Substitutions in a minibinder against a MarR family regulator

The target is a MarR family winged helix-turn-helix transcriptional regulator: MTSDETRWLSESEQDLWRTIREFLWLFPSAMDRQLMRDSQMQSGEYSVLAVLSEAAEPSLRPADVAEALRWDRSRLSHLLRRMEAKGLISRCSDETDRRGHQIALTEQGQATIENAAPSHVTFVRETLFDSLDAAERRALETALPKILESIEQQGLKDSSC

The starting design is a helical minibinder of 94 residues: SSPLVEYLARRMAANPEVGGYSLLLMASDDPEKLREFVREALEKASEETREEMLAALDEMIAERKENKDDPKAVKRIQNKFIRALKRTLKELAQ

Predicted structure:
Amino acid sequence: MTSDETRWLSESEQDLWRTIREFLWLFPSAMDRQLMRDSQMQSGEYSVLAVLSEAAEPSLRPADVAEALRWDRSRLSHLLRRMEAKGLISRCSDETDRRGHQIALTEQGQATIENAAPSHVTFVRETLFDSLDAAERRALETALPKILESIEQQGLKDSSC
Amino acid sequence: SSPLVEYLARRMAANPEVGGYSLLLMASDDPEKLREFVREALEKASEETREEMLAALDEMIAERKENKDDPKAVKRIQNKFIRALKRTLKELAQ
């Protein structure tokens, strides 16, 4: 008889995993509700505006934005079209630029992220950080990057590149 | 260095457009946190490289203070430093 090779979770690990799943379900919804309530935008729009606002360069290729957000290109492409229609971003095209079209914040896009950021930062502070003590914050600083690295290693094994 | 610092430095080395927001927040909130991040992220760099980057950070902080009432100048000053840091981290990752 062969033994079962599955390394099942312990009871405490199962409880933690269920709690992690609830966080993954609840936090994105809470973030979307806060951004819609306070700023009339979706979290995806906020994320794109934030990446462009933070960039050291005045414009970015869509591929670089997608990589920064960890999104696939089709999800980003649909959102960018809506954001361009709203006047939040513009596409830059240079006949000599071999990198293809780039995207940049418009003045309206810059103002939009600047107006949205204070209430969003308050939301992040109140929902994630105010309930944690210093030891709990340090534990997350240690554990979460290890988990993110593990996720990335799984992606590298699945990718030809 | 801490797992958070290592993760952020590796992300910045792999994708130059990632991580700048976090560093700008640190610089705005507490410049000493950014100084500690730079020191830790460049732990394996030569002493010369580390000292040059810390000096560039000090220059950025001083120049930002002199231009505090001009948000576009502040952003330009910070982005210059961020680009230099990202370039150095990319070289260390090779």
């Amino acid at each position: 008889m062969t033994s079962d090779e599955t390394r099942w979770l312990s009871e405490s690990e199962q409880d933690l995993w269920r709690t992690i799943r609830e966080f993954l379900w609840l936090f994105p919804s809470a973030m979307d509700r806060q951004l819609m309530r306070d700023s009339q935008m979706q979290s995806g729009e906020y994320s794109v505006l934030a990446v462009l606002s933070e960039a050291a360069e005045p414009s970015l290729r869509p591929a670089d934005v997608a990589e920064a957000l960890r999104w696939d290109r089709s999800r980003l492409s649909h959102l960018l079209r809506r954001m361009e229609a709203k006047g939040l971003i513009s596409r830059c095209s240079d006949e000599t630029d071999r990198r293809g079209h780039q995207i940049a914040l418009t003045e309206q896009g810059q103002a939009t992220i600047e107006n949205a950021a204070p209430s969003h930062v308050t939301f992040v502070r109140e929902t994630l950080f105010d309930s944690l003590d210093a030891a709990e914050r340090r534990a997350l600083e240690t554990a979460l990057p290890k988990i993110l690295e593990s996720i990335e290693q799984q992606g590298l094994k699945d990718s030809s590149c | 260095s801490s797992p958070l610092v290592e993760y952020l430095a590796r992300r910045m080395a792999a994708n130059p457009e990632v991580g700048g927001y976090s560093l700008l927040l640190m610089a705005s909130d507490d410049p000493e946190k950014l100084r500690e991040f730079v020191r830790e992220a460049l732990e394996k760099a030569s002493e010369e490289t580390r000292e040059e980057m810390l000096a560039a950070l000090d220059e950025m902080i001083a120049e930002r203070k002199e231009n505090k009432d001009d948000p576009k100048a502040v952003k330009r000053i910070q982005n210059k430093f961020i680009r230099a840091l990202k370039r150095t981290l990319k070289e260390l990752a090779q």

The site on the target is mostly helical and rich in glutamate. It takes in residues from Ser53 to Arg70, including a loop at Ala55, Ala56 and Glu57, along with helical surfaces from Gln110 to Pro118 and from Glu141 to Glu152. All structures and outcomes here are computed, and none has been checked by experiment. Each trial is compared with the baseline, the best design so far. The first baseline is the starting design, which cannot be placed on the target with confidence.

What does I61L, an exchange of isomeric side chains in binder helix 4, do?

Result: It ranks higher and becomes the baseline. The binder now has a credible pose, yet Leu61 makes no lasting contact with the target. The contacts do not explain the gain, which may come from packing within the binder.

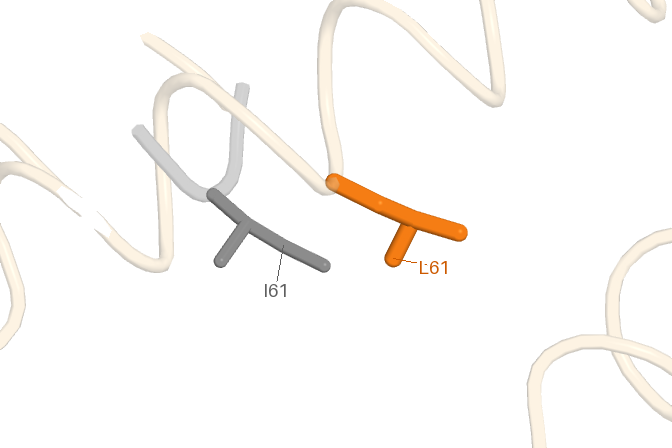
I61L is shown with no target residue near enough to draw; in close-ups the old side chain is gray, the new one orange and target residues blue. In every panel, a dashed line is a polar contact in that particular model; the description keeps to bonds found in a majority of the models.

How does E17F, an aromatic ring in place of an acid in the loop after binder helix 1, fare?

Result: It is predicted to be neutral, and the baseline stays. Glu17 lies near the like-charged Asp64 of the target, whereas Phe17 rests against target Val51 and Ala68. Binder Asn15 also gains contact with Ala68. Trading repulsion for nonpolar packing looks attractive, but brings no net gain here.

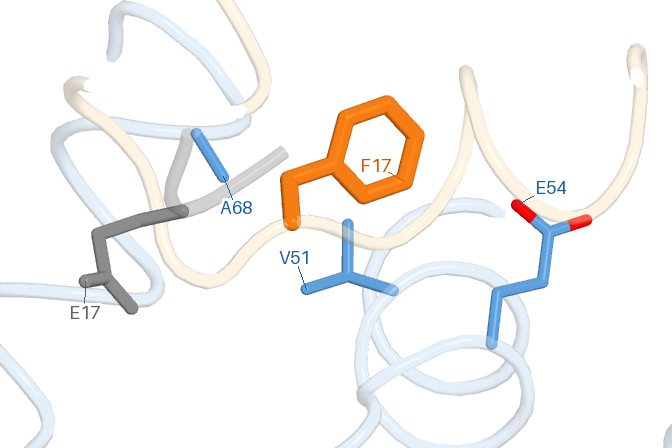
E17F, with the old binder laid onto the new pose, beside target Val51, Glu54 and Ala68.

What happens when R10K exchanges one basic residue for another in binder helix 1?

Result: The variant ranks worse and is dropped. Arg10 forms a salt bridge with target Glu149, and with lysine the binder's placement becomes uncertain. The charge is unchanged, so arginine's reach or its broad, hydrogen-bonding guanidinium group may be what matters.

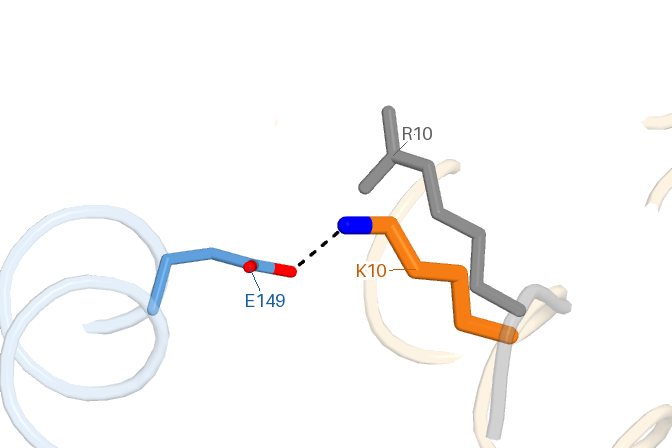
R10K with target Glu149.

What is the effect of Y7K, a ring replaced by a flexible basic chain in the same helix?

Result: It comes out far behind in the prediction. Tyr7 hydrogen-bonds to target Arg70 and lies against Leu148 and Glu149, while the lysine variant has no reliable pose. A positive charge near the glutamates apparently cannot replace a ring that both covers surface and offers a hydroxyl.

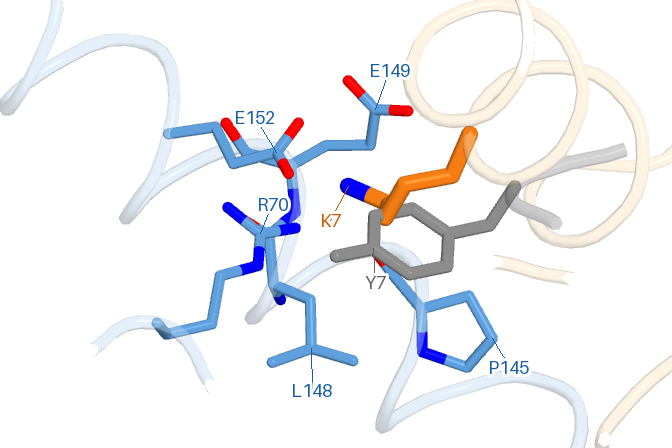
Y7K, laid onto the earlier pose, with target Arg70, Pro145, Leu148, Glu149 and Glu152.

Where does P3I, at the start of binder helix 1, rank?

Result: It ranks lower, so proline stays. Pro3 sits against target Thr142 and Pro145, and isoleucine leaves the docking in doubt. Proline's compact ring may fit this spot better, or help define the start of the helix.

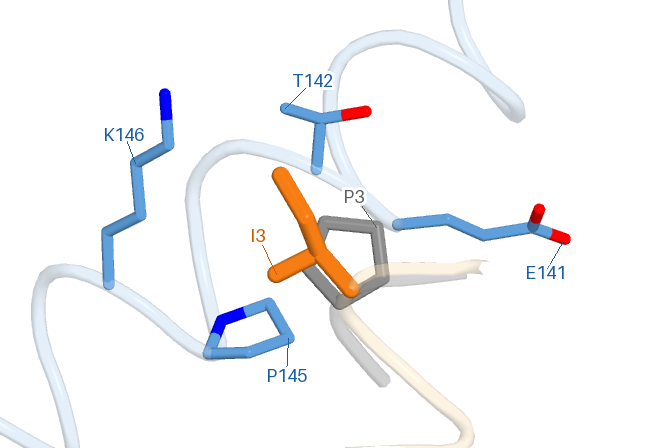
P3I with target Glu141, Thr142, Pro145 and Lys146.

What follows from G20R, which gives a glycine position in binder helix 2 a long basic side chain?

Result: Predicted affinity is much lower. Gly20 only grazes target Glu54. Arginine could in principle pair with that acid, but the variant cannot be placed reliably, which suggests there is too little room for it.

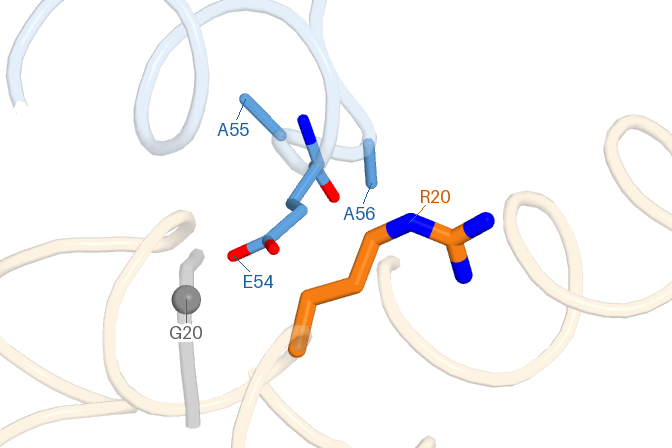
G20R, laid onto the earlier pose, with target Glu54, Ala55 and Ala56.

How does V18S+M26L, changing the binder's first connecting loop and helix 2 together, compare?

Result: The pair comes out ahead in the prediction and joins I61L in the baseline. Val18 rests on target Ala68, which the smaller, polar Ser18 only brushes. Met26 has no persistent partner, whereas Leu26 meets target Val121 and makes a backbone hydrogen bond to Arg125.

The pose also shifts. Binder Lys33 gains a salt bridge with target Glu141, Pro71 settles on target Pro118, and Lys72 hydrogen-bonds to target Asn115. Binder Arg11, Lys75 and Arg83 lose hydrogen bonds to the target backbone at Ala68, Ser53 and Ala56, respectively. The gain may reflect this rearrangement, and neither substitution can be credited alone.

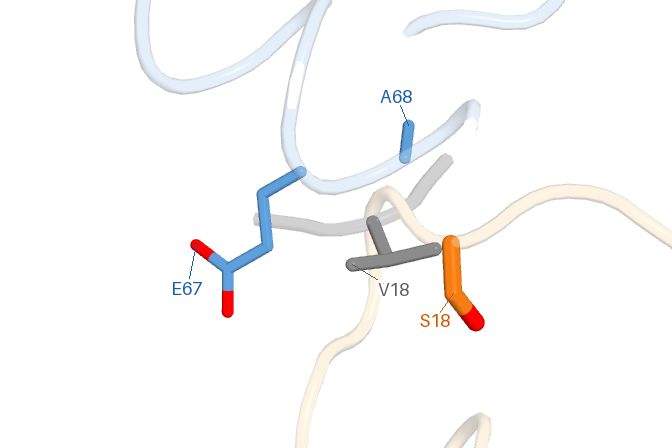
V18S with target Glu67 and Ala68.

What does K86H, a shorter and mostly uncharged side chain in binder helix 5, do?

Result: It is predicted to be deleterious. Lys86 donates a hydrogen bond to the backbone of target Glu54, while His86 holds no consistent contact. Histidine probably lacks the reach, and it gives up a charge that suits this acidic region.

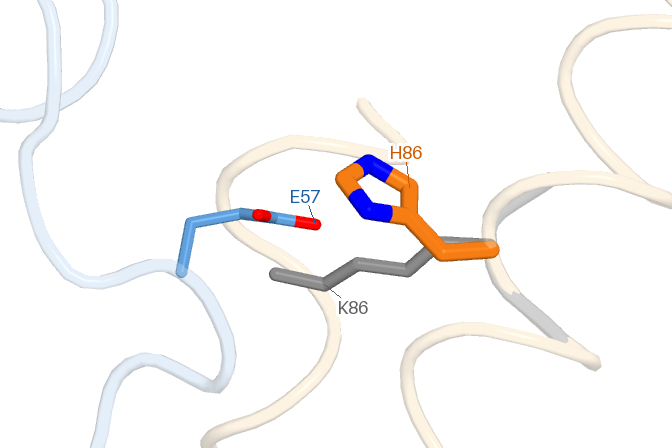
K86H, with the old binder laid onto the new pose, beside target Glu57.

What happens when E17I+D29F makes two acidic loop residues of the binder hydrophobic?

Result: The design ranks far worse. In the current pose, Glu17 lies against target Ala55 and Leu60 and hydrogen-bonds to the backbone of Ala56, while Asp29 forms a salt bridge with target Arg125. Neither new side chain can make those polar interactions, which may be why no dependable pose emerges. Their separate effects are unknown.

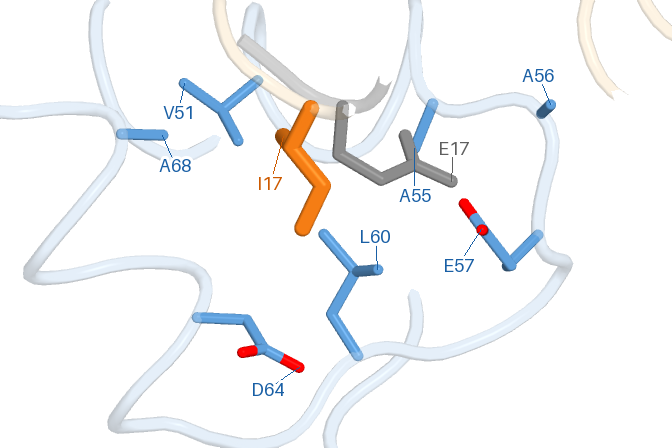
E17I with target residues including Ala55, Ala56, Leu60 and Asp64.

How does K33S, a small polar residue for a basic one in binder helix 3, fare?

Result: The ranking is about the same, and lysine is retained. The salt bridge from Lys33 to target Glu141 disappears, and Ser33 finds no regular partner. The bridge seems to add little, as is common for ion pairs that compete with water.

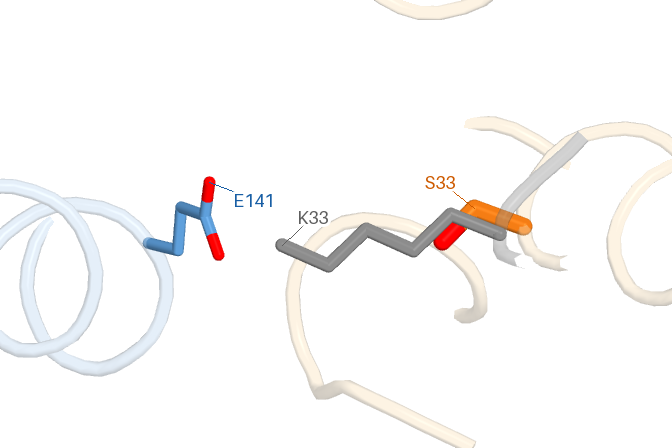
K33S with target Glu141.

What is the effect of E17W, which puts the largest aromatic side chain in the binder's loop?

Result: Predicted affinity is lower. Trp17 leans on target Asp64, giving up glutamate's contacts with Ala55 and Leu60 and its hydrogen bond to Ala56. Binder Arg83 gains packing against target Ala56, but Lys86 loses its bond to the target Glu54 backbone. Phenylalanine is tolerated in the earlier pose, so the cost may come from tryptophan's greater bulk or from the better contacts Glu17 has since the shift.

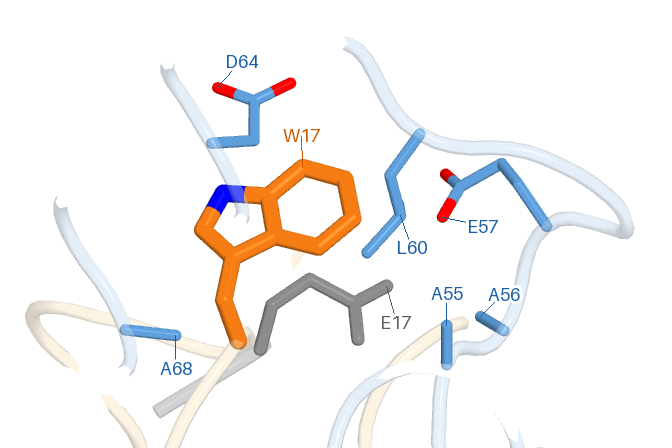
E17W with target residues including Ala55, Ala56, Leu60 and Asp64.

Where does A27P, in binder helix 2, rank?

Result: It ranks far lower, and the binder's position becomes uncertain. Ala27 has no sustained contact with the target, so the cause is probably structural. Proline lacks the backbone amide hydrogen that a helix uses and may distort helix 2.

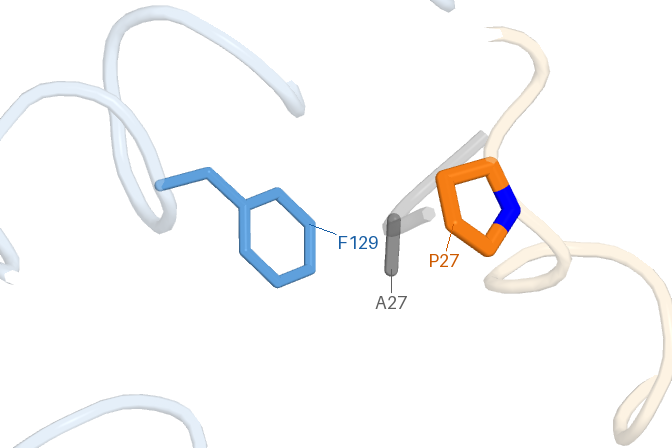
A27P, laid onto the earlier pose, with target Phe129.

What follows from L4A+E17K, which trims a side chain in binder helix 1 and reverses a loop charge?

Result: The pair is predicted to be strongly deleterious. Leu4 nestles against target Glu141 and Pro145, with a hydrogen bond between its backbone and that of Glu141, and Glu17 engages target Ala55, Ala56 and Leu60. The variant has no trustworthy pose. Lost packing, the reversed charge or both could be responsible.

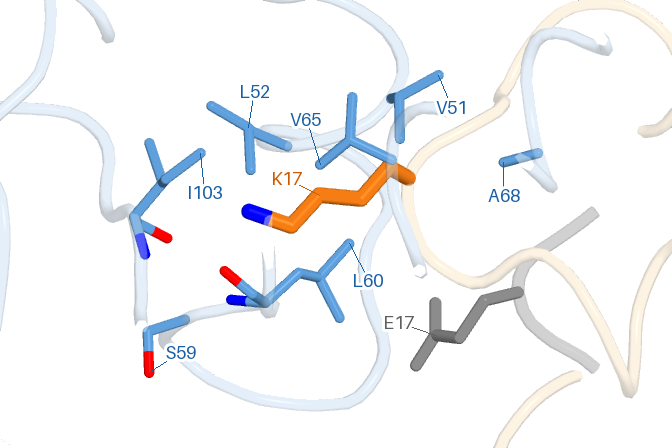
E17K, laid onto the earlier pose, with target residues including Val51, Leu60, Val65 and Ala68.

How does R10Y+L26A, with a ring in binder helix 1 and a smaller side chain in helix 2, compare?

Result: It falls far behind in the prediction and cannot be docked with confidence. Tyrosine cannot reproduce the salt bridge from Arg10 to target Glu149, and alanine offers less surface than Leu26 for target Val121. The outcome agrees with R10K in suggesting a need for arginine, although L26A may share the cost.

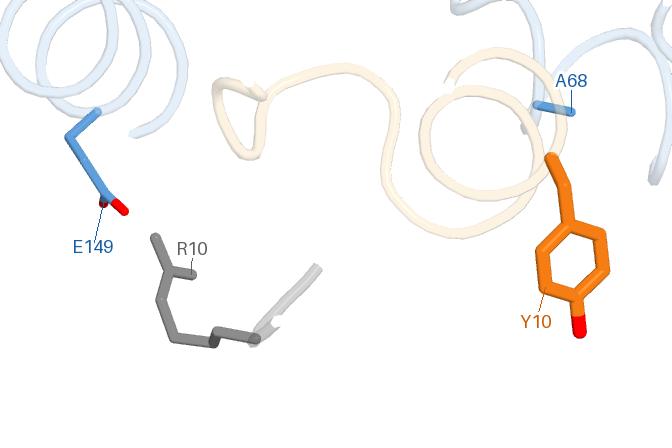
R10Y, laid onto the earlier pose, with target Ala68 and Glu149.

What does K75F, an aromatic residue for a basic one in binder helix 5, do?

Result: It ranks far better and is carried into the baseline. Lys75 lies against target Ile113 and Ala117, nonpolar partners with no use for its charge. Phe75 keeps those contacts and extends to target Ser53 and Glu114. The ring probably covers this patch more fully and avoids holding a charge next to hydrophobic surface.

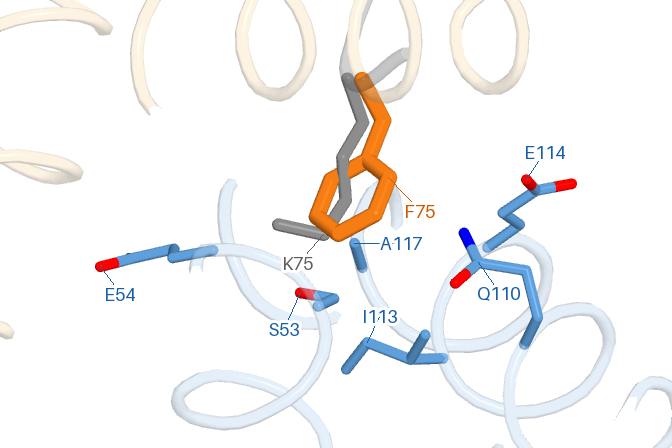
K75F with target residues including Ser53, Ile113, Glu114 and Ala117.

What happens when F75Y+N79M adds a hydroxyl to that ring and puts methionine one turn along the helix?

Result: Predicted affinity is about unchanged, and the baseline stands. Tyr75 keeps the ring's packing and adds a hydrogen bond to target Ser53. Met79 gives up asparagine's bond to Ser53 and rests on target Glu54, while binder Arg87 loses its bond to the target Ala56 backbone. Gains and losses may cancel, or each may be small.

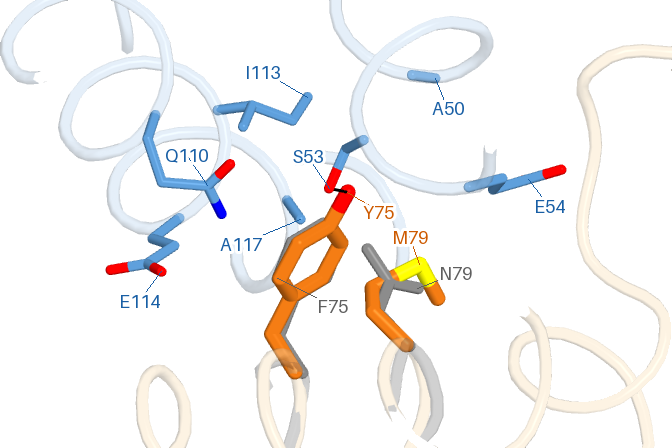
F75Y+N79M with target residues including Ser53, Glu54, Ile113, Glu114 and Ala117.

How does N79Q, which lengthens an amide side chain in binder helix 5, fare?

Result: It ranks level with the baseline and is not adopted. Asn79 hydrogen-bonds to target Ser53. Gln79 touches Ser53, bonds to its backbone and also hydrogen-bonds to target Gln110, while binder Arg83 loses contact with target Ala55. That loss, or glutamine's extra flexibility, may offset the added bonding.

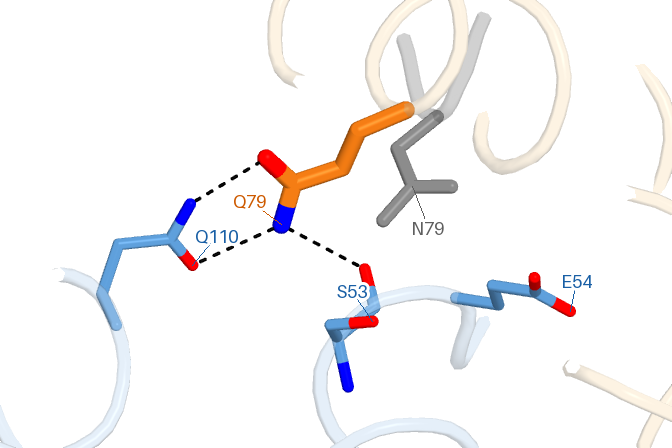
N79Q with target Ser53, Glu54 and Gln110.

What is the effect of L4H, a polar ring for an aliphatic side chain in binder helix 1?

Result: The substitution is predicted to be neutral, so leucine remains. Leu4 contacts target Glu141 and Pro145, and His4 keeps only Glu141. Contact with Pro145 from this position appears dispensable.

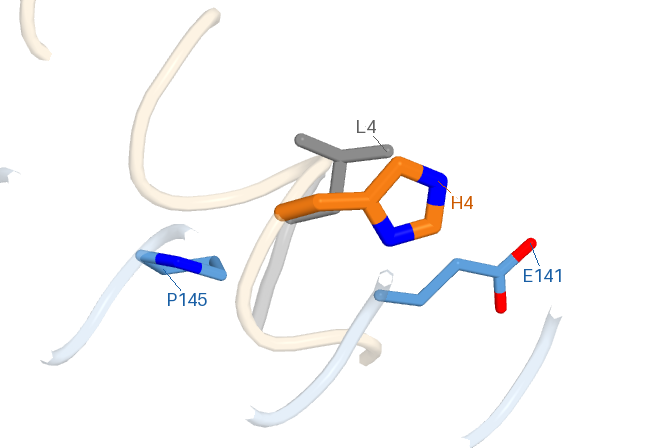
L4H with target Glu141 and Pro145.

The best design overall carries V18S+M26L+I61L+K75F. It ranks far better than the start and has a confidently predicted interface. Its sequence is: SSPLVEYLARRMAANPESGGYSLLLLASDDPEKLREFVREALEKASEETREEMLAALDEMLAERKENKDDPKAVFRIQNKFIRALKRTLKELAQ

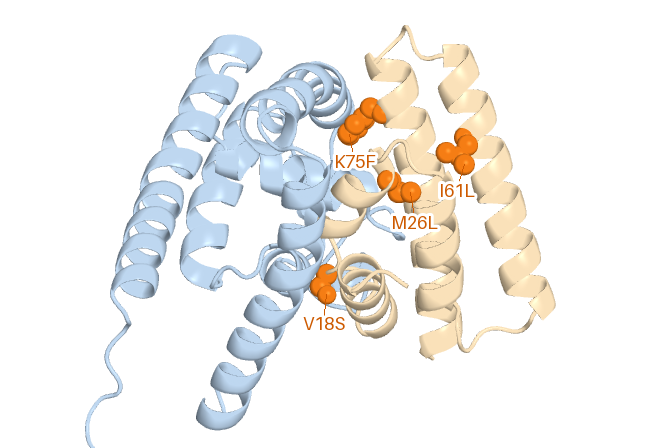
The final complex, with the target pale blue, the binder pale orange and side chains that differ from the start as orange spheres.

What does this target want from a binder?

The predictions favor an interface carried by binder helices 1 and 5. The clearest gain is an aromatic ring at position 75, set against target Ser53, Ile113, Glu114 and Ala117. Around it, basic side chains complement the acidic surface: binder Arg76, Lys86 and Lys90 pair with target Glu114, Glu54 and Glu57, respectively, and binder Arg83 and Arg87 hydrogen-bond to the target backbone. Either asparagine or glutamine serves at position 79.

On helix 1, the predictions favor proline at position 3, tyrosine at 7 against target Pro145, Leu148 and Glu149, and arginine at 10 for the salt bridge with Glu149. Position 4 accepts leucine or histidine. Elsewhere in the binder, Glu17 suits the target loop at Ala55 and Ala56, Ser18 and Leu26 are favored as a pair, and Leu61 helps without evident target contact. The salt bridge from Lys33 appears optional.

The predictions argue against proline at 27 in helix 2, arginine in place of Gly20, lysine at 7 or 10, tryptophan at 17, histidine at 86, and making Glu17 and Asp29 hydrophobic together. Although the site is acidic, they favor positive charge only where the side chain fits and reaches a partner, and a ring where the target offers nonpolar surface to binder position 75.